Q: The target is a peptidase M16 C-terminal domain-containing protein from Bacteroidota.

Its sequence is: MATFEELGDKHGPWLKGLTSFKIGKTGQTLKDRFDQEYAEQYKSILTVGTAPDKTTIDGFEKYMIKRFGNLPNCDNEQVGGGEMATSSQYRVYVVYNK

The starting minibinder is: QLTDREVYAILAFVRDPDRLPGLSDEQKARLRSFYERNAARFSGSLDALTEAVYELQGELLPSDSPDNERLYEAILAAARAA

This is the structural model for those sequences.
Amino acid sequence: MATFEELGDKHGPWLKGLTSFKIGKTGQTLKDRFDQEYAEQYKSILTVGTAPDKTTIDGFEKYMIKRFGNLPNCDNEQVGGGEMATSSQYRVYVVYNK
Amino acid sequence: QLTDREVYAILAFVRDPDRLPGLSDEQKARLRSFYERNAARFSGSLDALTEAVYELQGELLPSDSPDNERLYEAILAAARAA
Repeated sequence: MATFEELGDKHGPWLKGLTSFKIGKTGQTLKDRFDQEYAEQYKSILTVGTAPDKTTIDGFEKYMIKRFGNLPNCDNEQVGGGEMATSSQYRVYVVYNK
Repeated sequence: QLTDREVYAILAFVRDPDRLPGLSDEQKARLRSFYERNAARFSGSLDALTEAVYELQGELLPSDSPDNERLYEAILAAARAA
């Protein structure tokens, strides 16, 4: 996985142009996560990064929320947290409306 | 949202970029690179294929190059027309 800063630099201009977005993490598939929690509020989801270890993905979600959480179109209210169930892959995602 | 048919069609074009008219050699190489990095997933379940498409979107849509966004739009248009 590229550095957190490199991924943040890549995604930043795109995030600023969205109508609304929220950053999250999961050990589930993104389809399941989206259908369970986000389908009523957001039209789209995509993957920003994956890793096999929780620690990297926890750090990346925290980095992204700290960096982009104060944007007027970001719906994150707090730094991320919470446990992910054990999985072979963990993901940071963006749910969004364009 | 993407339909199941669209997921299959998008990844079929990623696997065989020569089926898409009008792509540059660099654009084809970018799709081949994605396929090479993810080849085991292309034999997977629909869930695995859907996750691969979300990763493709994350590589192409958040981009400071308009060529990557146009590439994803071309693949999607071809998938919807198929």

A: Everything said here about structures and binding comes from computed predictions, not measurements.

Q: Does the binder edit Y54V undermine what the starting design does well?

A: Yes, severely, the predictions say. Y54, in binder helix 3, rests against target L30, K31 and I45 and shares a backbone hydrogen bond with T47. Valine gives no reliable bound arrangement, perhaps because it is too short to cover that patch. The starting design remains the parent, the best design so far.

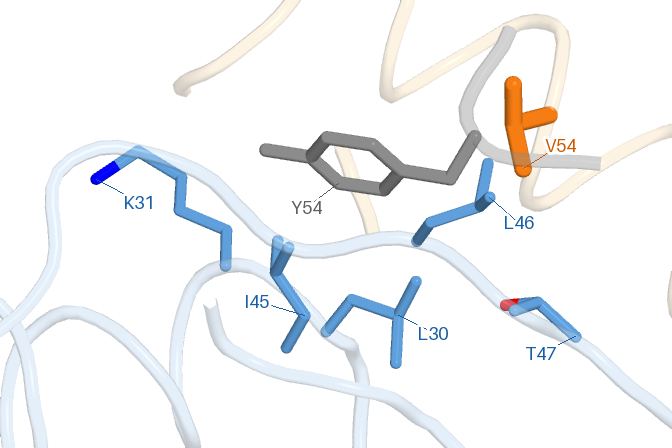
Y54V near target L30, K31, I45 and T47, with the old side chain gray, the new one orange and target residues blue. Here and below, any dashes link polar atoms that lie close in one sampled model; only those that persist from model to model count as bonds in the text.

Q: Are E55D, Q57N and L61P together an upgrade or a downgrade?

A: A large predicted downgrade. In the parent, E55 touches target T47, while Q57 and L61 meet target L46. The variant has no dependable placement. Proline may disrupt the end of helix 3, but this trial cannot separate the edits.

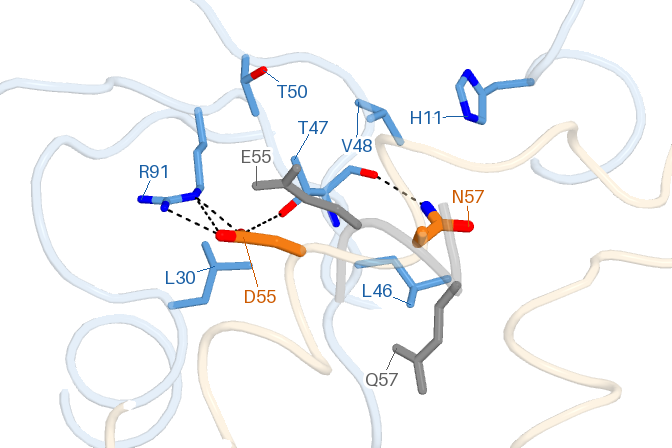
Q57N and E55D beside target L46, T47 and R91.

Q: Does E55D alone make a weaker or stronger partner?

A: Stronger, as modelled, and it becomes the parent. The shorter aspartate still touches target T47, adding a hydrogen bond to it and a salt bridge to target R91, which suggests a better-placed carboxylate. Meanwhile binder E51 loses its bridge to R91, and binder R41 now lies near that like-charged arginine.

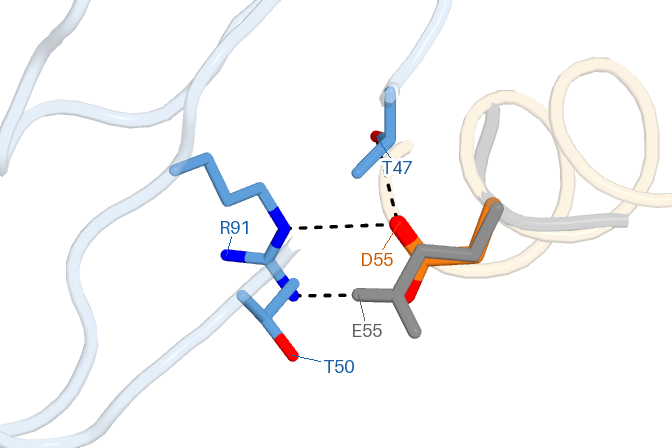
E55D with target T47, T50 and R91.

Q: Were the binder to carry Q1M, how would it fare?

A: Likely worse than the parent. Binder Q1, in a loop, leans on target F34. Methionine keeps that contact, reaches target I45 and forms a backbone hydrogen bond with K43, while binder T50 loses touch with target K31. These contacts do not readily explain the decline.

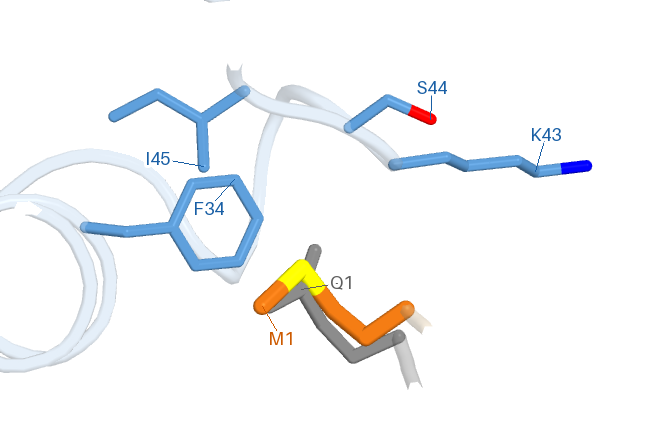
Q1M beside target F34, K43 and I45.

Q: Do E51D, L60F and L61P undermine the parent?

A: Yes, badly, in the prediction. Binder E51 touches target T29 and L30 and hydrogen-bonds to the backbone of L30 and K31. Binder L61 meets target L46, and L60 has no lasting contact. The variant cannot be placed with confidence. Proline, lacking the backbone hydrogen that helices use, is again a suspect.

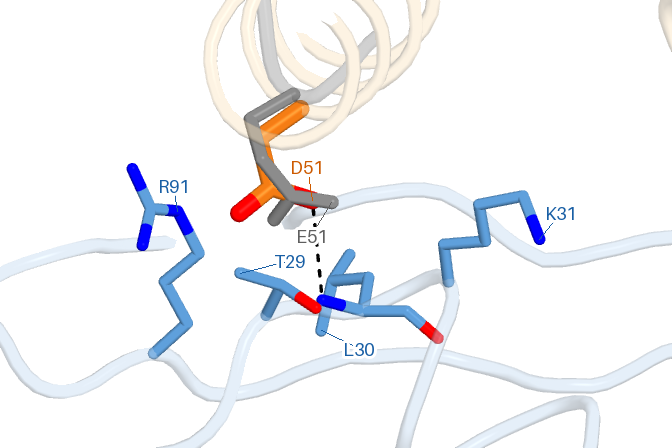
E51D among target T29, L30, K31 and R91.

Q: Is P62Y an upgrade or a downgrade for binding?

A: A steep computed downgrade, with no convincing complex. P62, in the binder loop after helix 3, nestles against target H11, W14 and L46. A tyrosine ring is probably too bulky there.

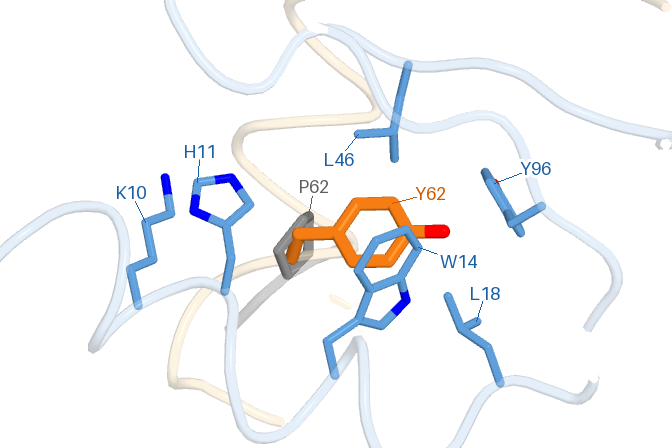
P62Y laid onto the parent's pose, near target H11, W14 and L46.

Q: Is a variant with Q1E, E51H and P62M a weaker or stronger partner?

A: Far weaker, by prediction, and its position is uncertain. The edits alter the residues facing target F34, the T29 to K31 stretch, and the H11 and W14 patch, respectively. Any of them could be responsible.

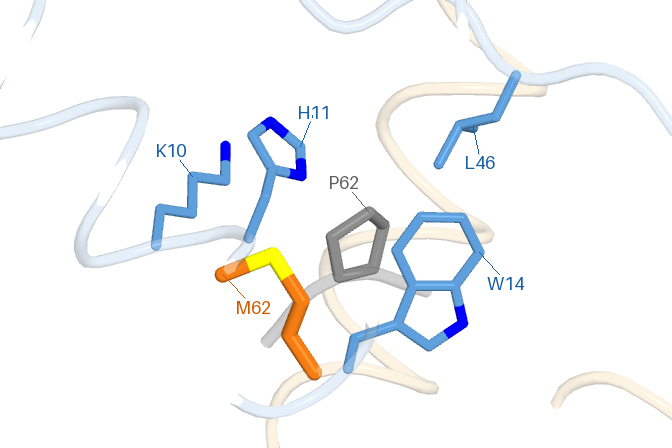
P62M with target K10, H11, W14 and L46.

Q: How would the binder fare with R41A, E51A and L61Y?

A: Likely much worse, with no clear binding mode. R41A removes a positive charge near target R91, which ought to help. However, alanine cannot make E51's side-chain hydrogen bonds to the target backbone, and tyrosine may fit target L46 less well than leucine does.

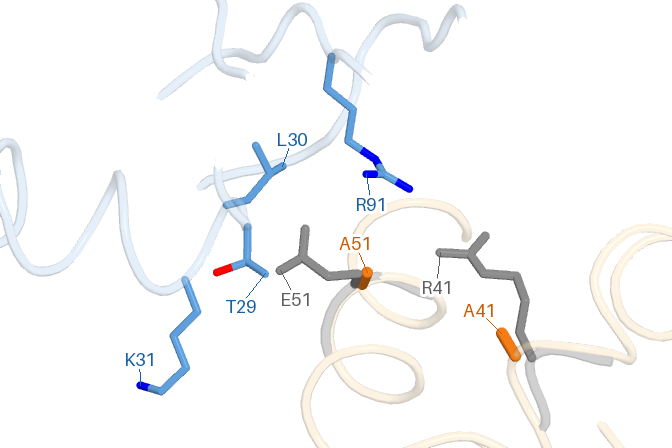
E51A and R41A laid onto the parent's pose, near target T29, L30, K31 and R91.

Q: Does pairing Q1L with L61P undermine the parent?

A: Yes, the predicted loss is large. The original residues touch target F34 and L46, respectively, and the variant finds no trustworthy fit. Every trial containing L61P has gone this way, which implicates the proline without isolating it.

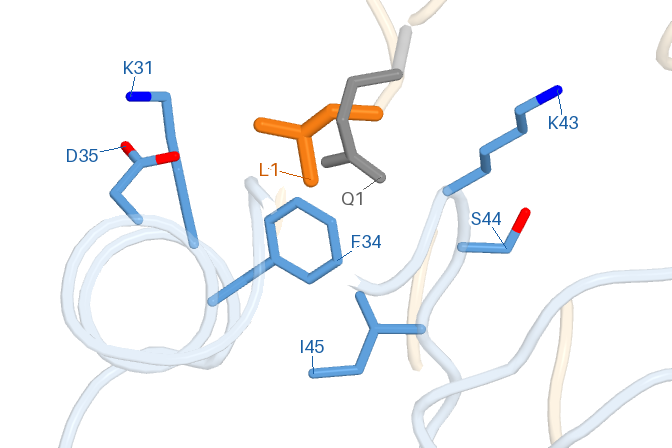
Q1L near target F34, S44 and I45.

Q: Are Y54F, G58S and P62Y an upgrade or a downgrade?

A: A major downgrade, as computed, with the binder's placement unresolved. Y54F removes a hydroxyl, and G58S adds a side chain where the binder only grazes target K10, H11, L46 and T47. P62Y is damaging by itself, so the other two cannot be judged.

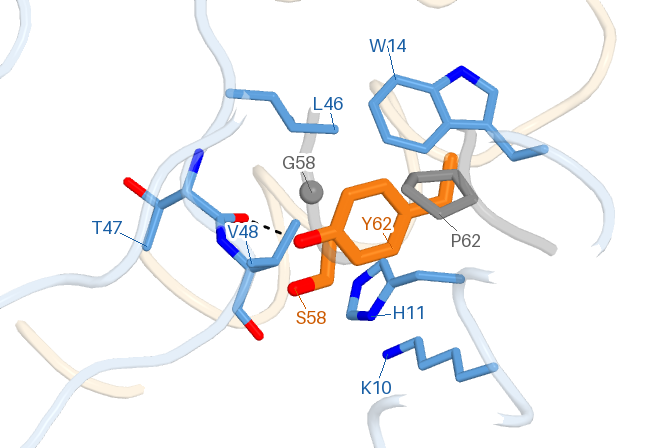
P62Y and G58S beside target K10, H11, W14, L46 and T47.

Q: Do Q1L, L2P and P62G make a weaker or stronger partner?

A: Much stronger, the predictions suggest, and all three carry forward. Binder L1 keeps the contact with target F34, a suitable partner for a hydrophobic side chain, and adds S44. Position 2 makes no persistent contact before or after. G62 trades proline's packing for a backbone hydrogen bond to target H11, perhaps because glycine lets the loop adjust. The credit belongs to the set.

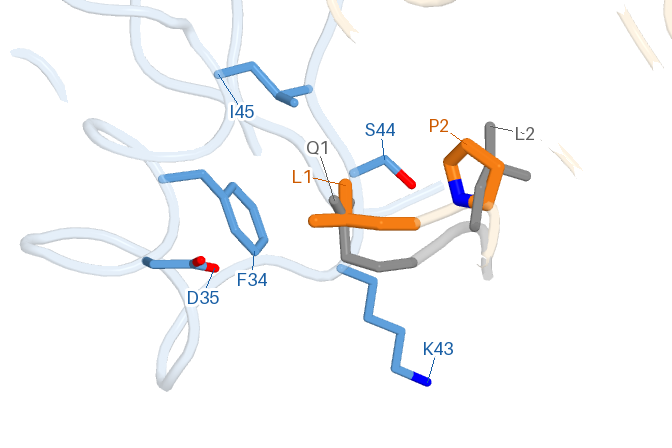
Q1L and L2P near target F34, S44 and I45.

Q: Were this parent to carry R41A and E51D, how would it do?

A: Likely better, so both edits are kept. A41, in binder helix 2, no longer sets a positive charge near target R91. Binder D51 touches R91 and forms a salt bridge with it. It retains target T29 and the hydrogen bond to L30's backbone, but gives up the L30 packing and the K31 bond. Elsewhere, binder D47 reaches target T29, and binder L1 leaves target S44. A better charge match around R91 plausibly explains the joint gain.

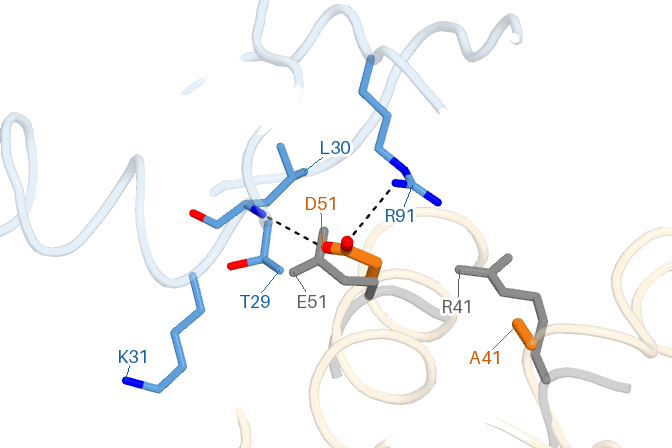
E51D and R41A with target T29, L30, K31 and R91.

Q: Do D55A and G62E undermine what the parent does well?

A: Yes, heavily, and no credible complex is predicted. Alanine cannot supply D55's hydrogen bond to target T47 or its salt bridge to R91. Glutamate may also crowd the spot where binder G62 bonds to target H11.

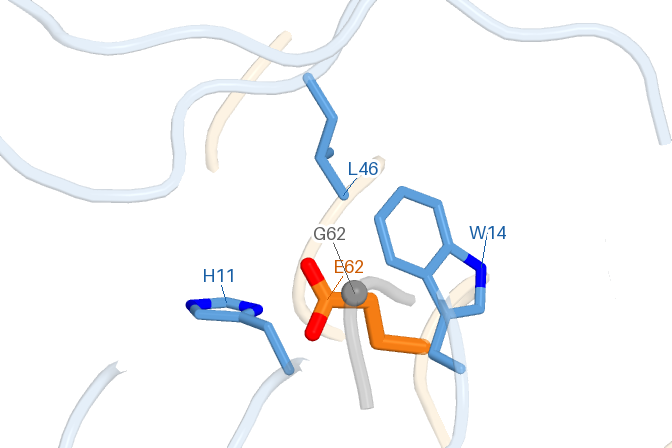
G62E beside target H11, W14 and L46.

Q: Is combining L1M, A40P and L61I an upgrade or a downgrade?

A: A predicted downgrade. Binder M1 touches target I45 as well as F34. In this parent, L61 makes a backbone hydrogen bond to target W14, which I61 exchanges for contact with target L46. Position 40 has no regular target contact either way, though proline could strain binder helix 2.

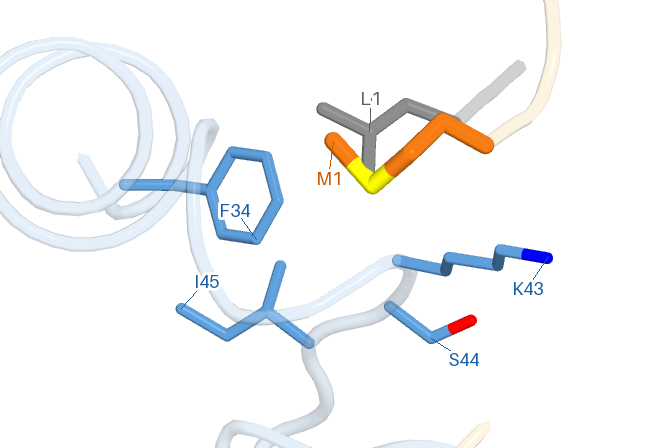
L1M near target F34 and I45.

Q: With D47L, Y54I and D64N, is the binder a weaker or stronger partner?

A: Weaker, according to the modelling. Binder L47 still meets target T29, and N64 adds target W14 to its P13 contact. I54 keeps target L30, I45 and the backbone bond with T47, but swaps K31 for L46. Binder L1, T50 and D51 gain contacts, while Q57 loses target L46. No single cause stands out.

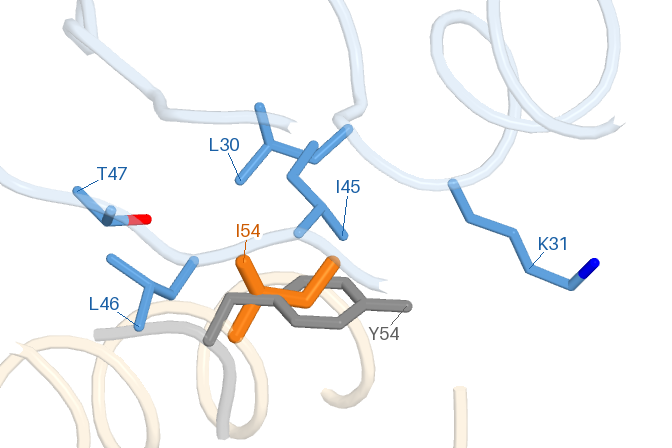
Y54I among target L30, K31, I45, L46 and T47.

Q: How would G62S fare against the parent?

A: Likely worse. Serine preserves the backbone hydrogen bond to target H11, also bonds to it through its side chain, and touches H11, W14 and L46. These gains do not explain the result; the loop may favor a shape that glycine adopts more easily.

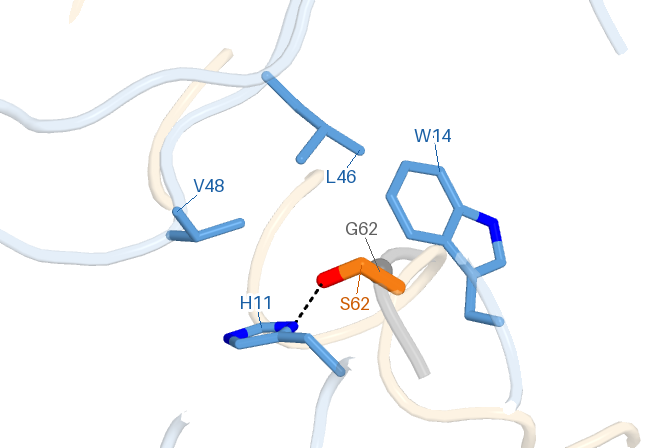
G62S with target H11, W14 and L46.

Q: Do D47N and D55H undermine the parent?

A: Yes, by a wide predicted margin. Binder N47 stays against target T29, but H55 only brushes target T47, losing the hydrogen bond and the R91 salt bridge. Binder D51 also stops packing against target T29 and R91, as does binder S63 against target K10. Losing the carboxylate at 55 is the likelier cause.

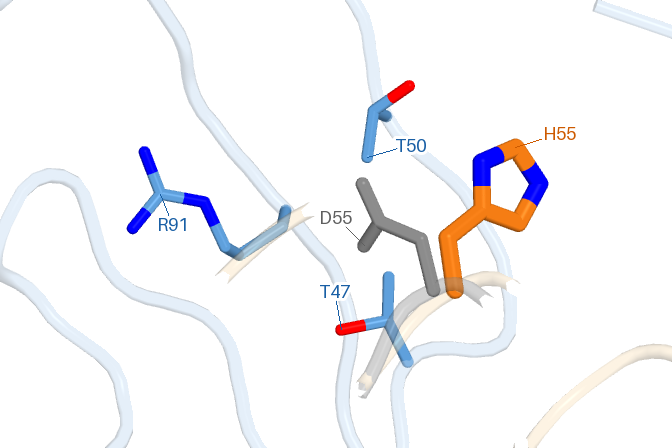
D55H beside target T47, T50 and R91.

Q: Which design is best overall?

A: The one carrying Q1L, L2P, R41A, E51D, E55D and P62G. It is predicted to be far better than the start, with a confidently modelled interface.

Its sequence is: LPTDREVYAILAFVRDPDRLPGLSDEQKARLRSFYERNAAAFSGSLDALTDAVYDLQGELLGSDSPDNERLYEAILAAARAA

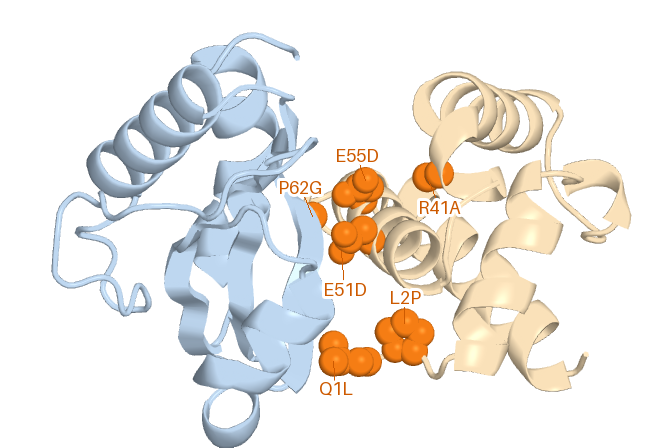
The whole final complex, with the target pale blue, the binder pale orange and side chains that differ from the start as orange spheres.

Q: What does this target want from a binder?

A: The predictions favor an interface built on binder helix 3. Short acidic side chains at 51 and 55 pair with target R91 and hydrogen-bond to target L30 and T47, respectively, with a small neutral residue nearby at binder position 41. Of these, only D55 shows its benefit as a single edit. Tyrosine at 54 covers target L30, K31 and I45, and binder Q57 lies against target L46.

Around that core, they favor leucine at 61 and glycine at 62, whose backbones bond to target W14 and H11, and leucine at 1 against target F34. Binder D47, S63 and D64 touch target T29, K10 and P13, and binder E69 forms a salt bridge with target K98.

They disfavor valine at 54, methionine at 1, and tyrosine or serine at 62. Combined edits also argue against proline at 61 and against removing the acid at 51 or 55. Extra contacts alone do not ensure better predicted binding.